# Variants of a minibinder against an OsmC family protein

The target is a bacterial OsmC family protein.

Target sequence: MLGTLARALEVRDIPAPPDKITAAVEGDIEAIDKVLRITRIRVRYDLTVPKGKREAAERAVERHPTGCPAANSVAGCIELDIQADITEE

Starting binder: SIVIRVKIKVPLPGMKFSRKELEEMRRRLQATGEEEARELERAFGDVKIEVTVTVPADGGEEDDFEDIVAQAAANVRRIIRIAVAAAGLHH

The predicted pose of the binder on its target:
């Protein structure tokens, strides 16, 4: 299991109830020799965190999971690009 | 509620489908994505998932419509599941 954004925020004492997180996700499927595979997933989070927690939230986003598992399956390796917009309140 | 908006592009270079086949493919993939989204919303209870699927037109050799649709549908479900897992929702 990859770590999660919610867990990464919790470890850093950033309360992020569900209504303070949105995610925009774009996925690309490509055909190679008529076999369709997921090649890329781009994620943009929009986070609202308490004042003074911006840098901790940035580290949480940076440290939460990559999309490429440690397994030796090349066909399961997906390019994962993650970004976050953080608002303090 | 966590809101997850998923956009999925299914380019099919080297495959040739009629305009009606491409629209039917888009329609079936969109329905598949919405069905997966509703299933995950029921399982997690505090998430809203919006899905949009596009199938760009392209030229090429004729291909097996049903096989390509089946493969694409499986990958649409997988992308949505990955997006939910990345957001930290587990069941």
């Amino acid at each position: 299991m990859l770590g999660t954004l919610a867990r990464a925020l919790e470890v850093r004492d950033i309360p992020a109830p569900p209504d303070k997180i949105t995610a925009a996700v774009e996925g690309d499927i490509e055909a190679i020799d008529k076999v369709l595979r997921i090649t890329r997933i781009r994620v943009r989070y929009d986070l609202t965190v308490p004042k003074g927690k911006r840098e901790a939230a940035e580290r949480a986003v940076e440290r939460h999971p990559t999309g490429c598992p440690a397994a030796n399956s090349v066909a399961g390796c997906i390019e994962l690009d993650i970004q976050a917009d953080i608002t303090e309140e | 509620s966590i809101v997850i908006r998923v956009k999925i592009k299914v380019p099919l270079p080297g495959m040739k489908f009629s305009r009606k086949e491409l629209e039917e493919m888009r329609r079936r993939l969109q329905a598949t994505g919405e069905e997966e989204a509703r299933e995950l919303e029921r399982a997690f209870g505090d998430v809203k998932i919006e899905v949009t699927v596009t199938v760009p037109a392209d030229g090429g050799e004729e291909d097996d419509f049903e096989d390509i649709v089946a493969q694409a549908a499986a990958n649409v479900r997988r992308i949505i599941r990955i997006a939910v897992a990345a957001a930290g929702l587990h069941h």

All structures and outcomes here are model predictions, so experiments might show something different.

## 1. E62K/Q71E

If we swap in E62K/Q71E, is the binder predicted to hold the target any differently?

Result: Yes, it loses hold. In the binder's second helix, Gln71 hydrogen-bonds to the backbone of target Lys34 and Leu36, while loop residue Glu62 only grazes Lys34. The variant cannot be placed reliably. Glutamate lacks glutamine's hydrogen-bond donor, a plausible cause, but neither mutation is tested alone. The start remains the running best.

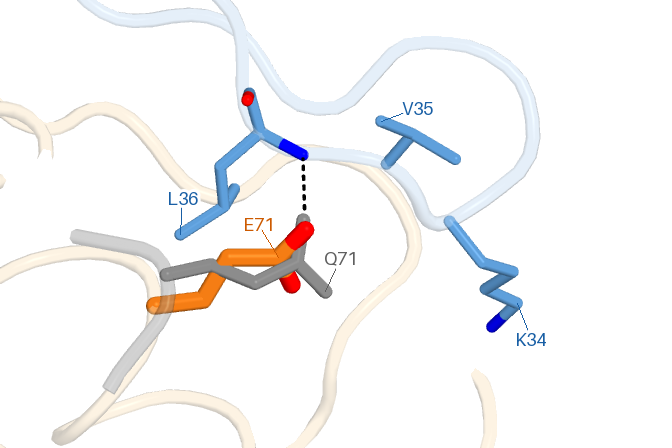
Q71E, with the old side chain gray, the new one orange, and target Lys34, Val35 and Leu36 blue. Throughout, dashed lines are the polar contacts of just the one model drawn; the discussion ignores those that don't recur across predictions.

## 2. I79K/A87K

Claim: I79K/A87K is a better predicted binder than the running best. Agree or disagree?

Result: Disagree; it is predicted to bind far worse. In the second helix, binder Ile79 rests against target Gly27, Ile29 and Ile38, and Ala87 skims target Ala6 and Tyr45. The variant has no dependable bound structure. Burying charge on these largely nonpolar surfaces is probably costly.

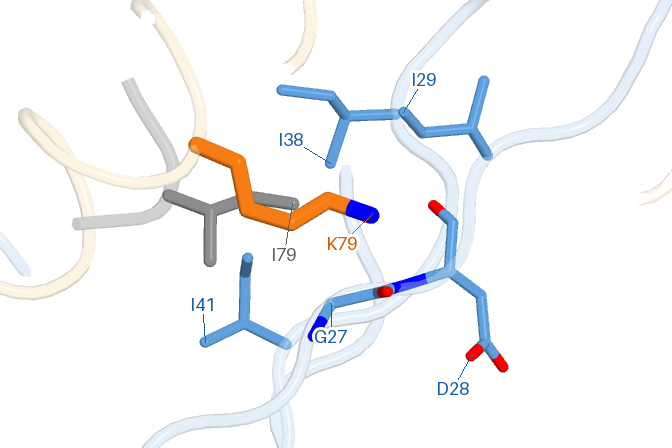
I79K beside target Gly27, Ile29, Ile38 and Ile41.

## 3. I79N

Is I79N predicted to be worse at binding than the running best?

Result: Yes, it is worse. Again the binder's placement is uncertain. This mutation isolates position 79 and suggests that even an uncharged polar side chain suits target Ile29 and Ile38 poorly.

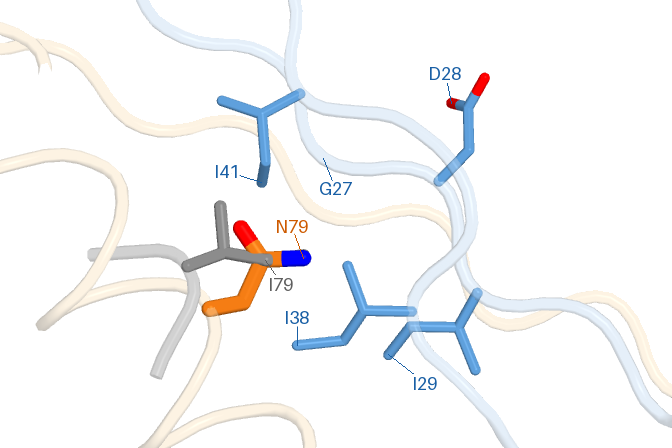
I79N beside target Gly27, Ile29, Ile38 and Ile41.

## 4. I2N

Does I2N hurt predicted binding?

Result: No, it is essentially unchanged. Ile2, in the binder's first strand, lies against target Pro18 and shares a backbone hydrogen bond with it. Asn2 only brushes target Pro17, Asp19 and Ile21, so the original contacts appear dispensable. The starting design stays.

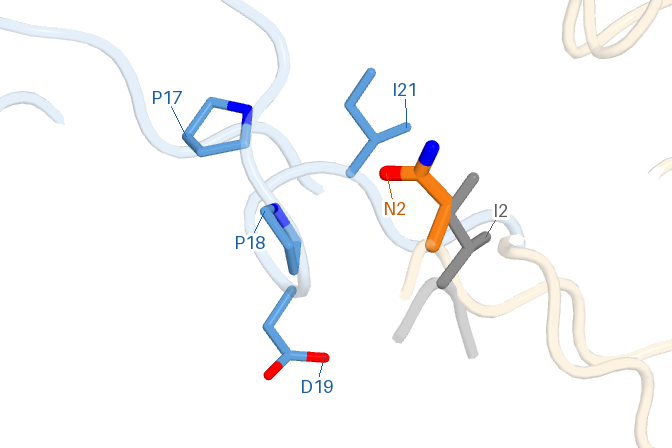
I2N near target Pro17, Pro18, Asp19 and Ile21.

## 5. K9N

Would you expect K9N to help this binder engage the target?

Result: Yes, it is predicted to help. Binder Lys9, in the first strand, pairs through its backbone with target Gly27 and Ile29. Asn9 keeps that pairing and adds hydrogen bonds to target Glu26 and Asp28, while binder Lys7 settles against Glu26. The short amide seems well placed to meet these acidic residues. K9N is carried forward.

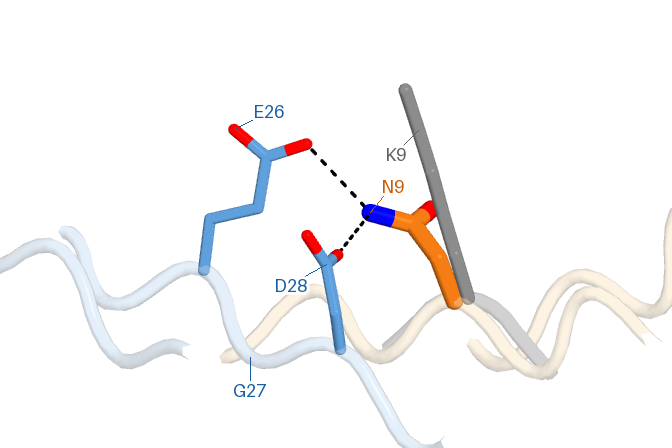
K9N alongside target Glu26, Gly27 and Asp28.

## 6. A86M

If we swap in A86M, does the modelled binder hold the target any differently?

Result: Yes, it is predicted to hold on better. Late in the second helix, binder Ala86 makes a backbone hydrogen bond to target Tyr45. Met86 instead bonds to the backbone of target Leu5 and reaches target Leu80 and Ile82. Its long, flexible side chain probably fills hydrophobic space beyond alanine's reach. A86M joins K9N in the running best.

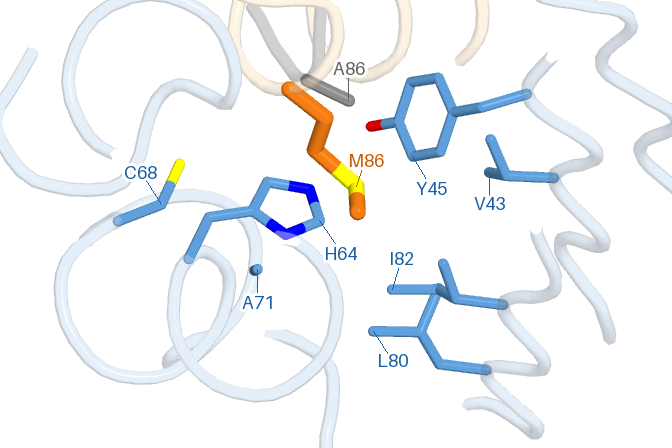
A86M among target Val43, Tyr45, His64, Leu80 and Ile82.

## 7. I8T/A85V

Claim: I8T/A85V improves on the running best's predicted binding. Agree or disagree?

Result: Disagree; modelled binding is worse. On the binder's strand, Thr8 meets target Ile29 as Ile8 did, but Val6 loses contact with target Val25. On its helix, Ala85 grazes target Thr4, and Val85 adds only faint contact with target Met1 and Gly3. Polar threonine may cover Ile29 less well, though either mutation could be responsible.

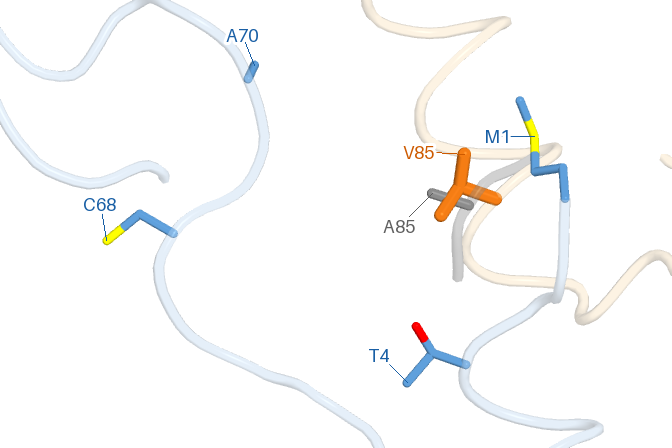
A85V near target Met1, Thr4, Cys68 and Ala70.

## 8. V3E

Is V3E a worse predicted binder than the running best?

Result: No, it is equivalent. Like valine, Glu3 in the binder's strand leans on target Thr22 and pairs with the backbone of target Ala23. Backbone pairing needs no particular side chain, which may explain the tolerance. V3E is not kept.

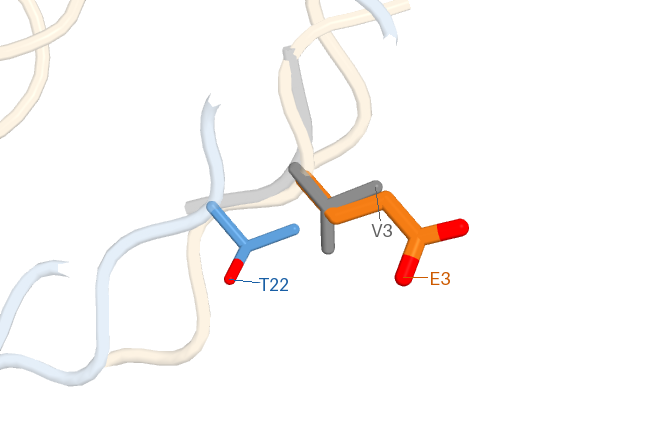
V3E next to target Thr22.

## 9. A43K

Does A43K hurt binding in the model?

Result: No, predicted binding is essentially unchanged. Position 43 lies in the binder's first helix, where neither alanine nor lysine makes lasting contact with the target. Alanine stays.

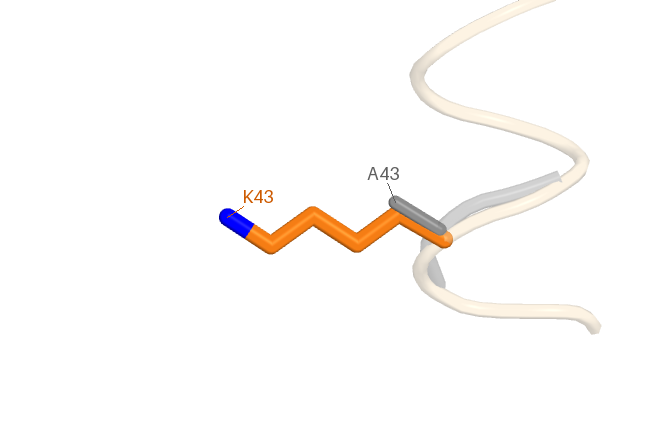
A43K, with no target residue close enough to draw.

## 10. S1E

Would you expect S1E to help the binder engage?

Result: No, predicted engagement seems unaffected. The binder's terminal Ser1 skims target Pro18 and Asp19, and Glu1 is similarly loose, also brushing target Ile21. Elsewhere, binder Ala85 gains a backbone bond with target Thr4, while Met86 loses target Leu80. S1E is not kept.

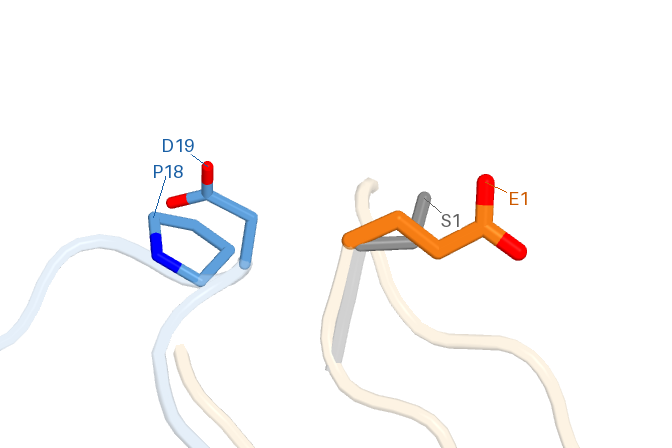
S1E near target Pro18 and Asp19.

## 11. G88M

If we swap in G88M, does the predicted hold change?

Result: Yes, it weakens. In the loop after the binder's second helix, both glycine and methionine merely graze target Thr4 and Ala6. The contacts do not explain the decline, though the loop may need glycine's backbone freedom.

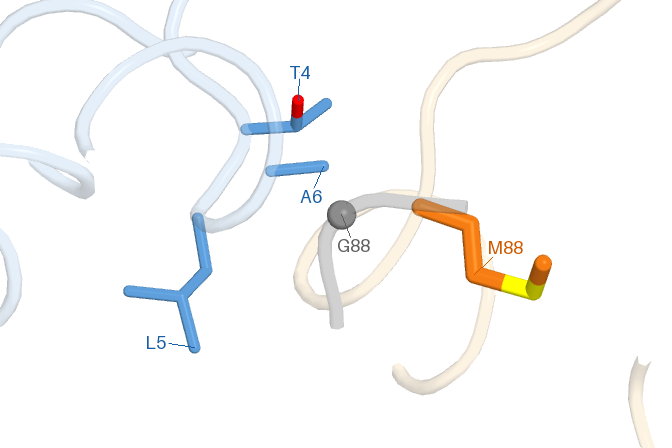
G88M near target Thr4, Leu5 and Ala6.

## 12. I2L/I68L

Claim: I2L/I68L is predicted to bind better than the running best. Agree or disagree?

Result: Disagree; it is about equal. Binder Leu2 preserves the contacts with target Pro18 and Ile21, and Leu68, in the second helix, still meets target Leu36. Similar size and hydrophobicity apparently suffice. Both isoleucines stay.

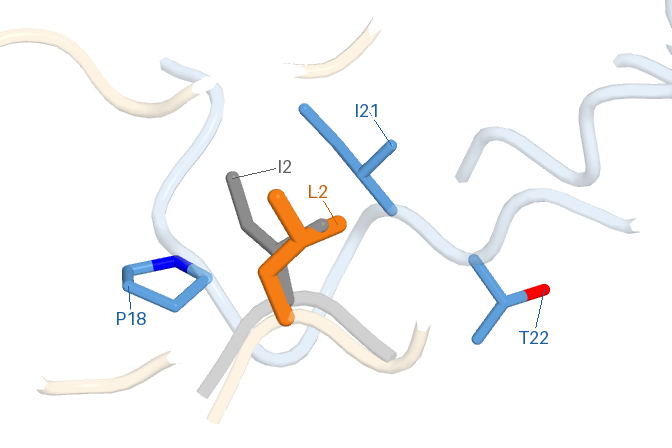
I2L beside target Pro18, Ile21 and Thr22.

## 13. A83I/A85I

Is A83I/A85I expected to bind worse than the running best?

Result: Yes, it is worse in the model. In the binder's second helix, Ile83 keeps alanine's contact with target Val25 and adds target Ile41, while Ile85 remains peripheral. Binder Lys7 loses target Glu26. The extra bulk may shift the fit, but the mutations' effects cannot be separated.

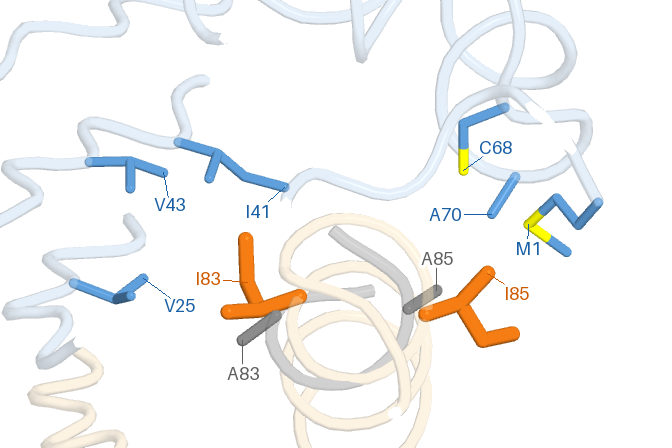
A83I/A85I among target Met1, Val25, Ile41, Val43, Cys68 and Ala70.

## 14. V6Y

Does V6Y hurt computed binding?

Result: Yes, it hurts. Tyr6 in the binder's strand contacts target Val25 just as valine does. Binder Pro11 gains contact with target Glu30, but Lys7 loses target Glu26, suggesting that the large ring disturbs how the strand sits.

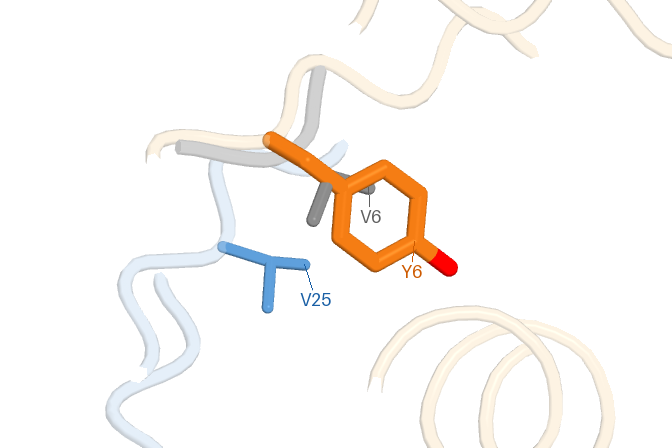
V6Y against target Val25.

## 15. A31K

Would you expect A31K to help engagement?

Result: No, it seems unaffected in the prediction. Neither residue at this site in the binder's first helix touches the target consistently. Contacts shift around the end of its second helix without evident benefit, and A31K is not kept.

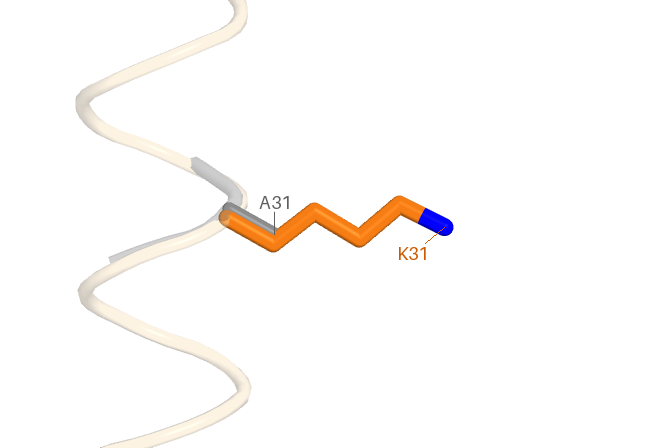
A31K, with no target residue near enough to show.

## 16. I2N

If we swap I2N into the binder carrying K9N/A86M, does its predicted hold differ?

Result: Not really; same as before. Binder Asn2 keeps the packing and backbone bond with target Pro18, and trades packing against target Ile21 for a hydrogen bond to its backbone. This site seems to accept polar and nonpolar residues alike. Ile2 stays.

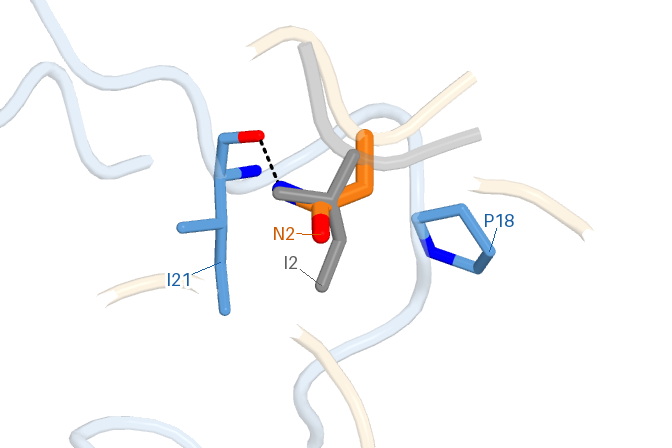
I2N beside target Pro18 and Ile21.

## 17. D63A/A85S

Claim: D63A/A85S is a better predicted binder than the running best. Agree or disagree?

Result: Agree, it is predicted to bind better. In the running best, loop residue Asp63 only brushes target Lys34. Ala63 nestles against that lysine, and binder Glu62 gains a backbone hydrogen bond to it. Helical position 85 remains marginal as serine, and binder Met86 loses target Ile82. A closer loop fit may explain the gain, although neither mutation is isolated. Both are carried forward.

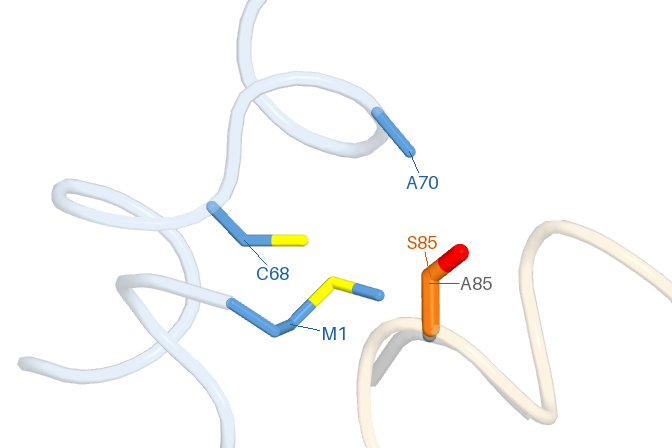
A85S near target Met1, Cys68 and Ala70.

## 18. I79A

Is I79A predicted to bind worse than the running best?

Result: Yes, it is worse. Binder Ala79 still reaches target Ile38 but gives up Gly27 and Ile29, and binder Ile2 and Val3 also lose contacts. Alanine is nonpolar, so this position appears to need size as well as hydrophobicity. Ile79 stays.

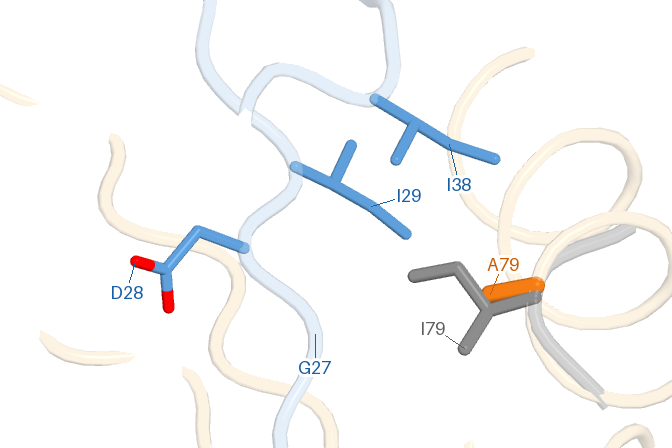
I79A beside target Gly27, Asp28, Ile29 and Ile38.

## The best design

The best variant carries K9N/D63A/A85S/A86M and is predicted to bind far better than the start, with a confidently modelled interface.

Final sequence: SIVIRVKINVPLPGMKFSRKELEEMRRRLQATGEEEARELERAFGDVKIEVTVTVPADGGEEADFEDIVAQAAANVRRIIRIAVSMAGLHH

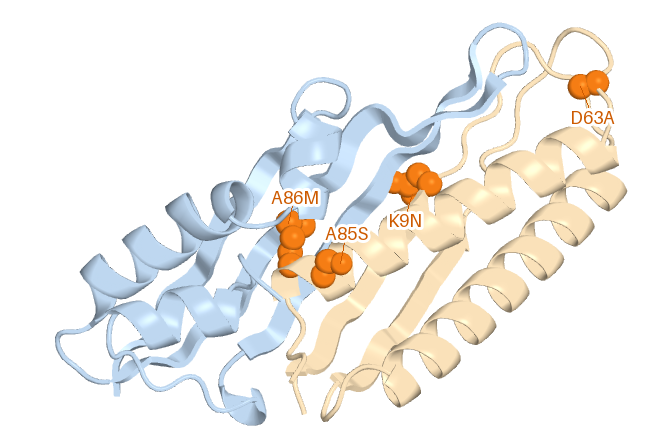
The final complex, with the target pale blue, the binder pale orange and side chains that differ from the start as orange spheres.

## What this target wants

The predictions favor a binder strand whose positions 3, 5, 7 and 9 pair with the target backbone from Ala23 to Ile29. That strand does best with compact Val6 against target Val25 and with Asn9 bonding to target Glu26 and Asp28. Binder Ile8 covers target Ile29.

On the binder's second helix, they favor a sizeable hydrophobic residue at 79, facing target Ile29 and Ile38, and methionine over alanine at 86, although its packing partners vary between models. The amides of binder Gln71 and Asn75 bond to the backbone around target Leu36, while the loop bearing Ala63 meets target Lys34.

Binder positions 1, 2, 3, 31 and 43 tolerate the changes tried. The predictions argue against polar or small residues at 79, tyrosine at 6 and methionine at 88. Paired mutations also cast doubt, less firmly, on charge at 71, threonine at 8 and branched bulk at 83 and 85.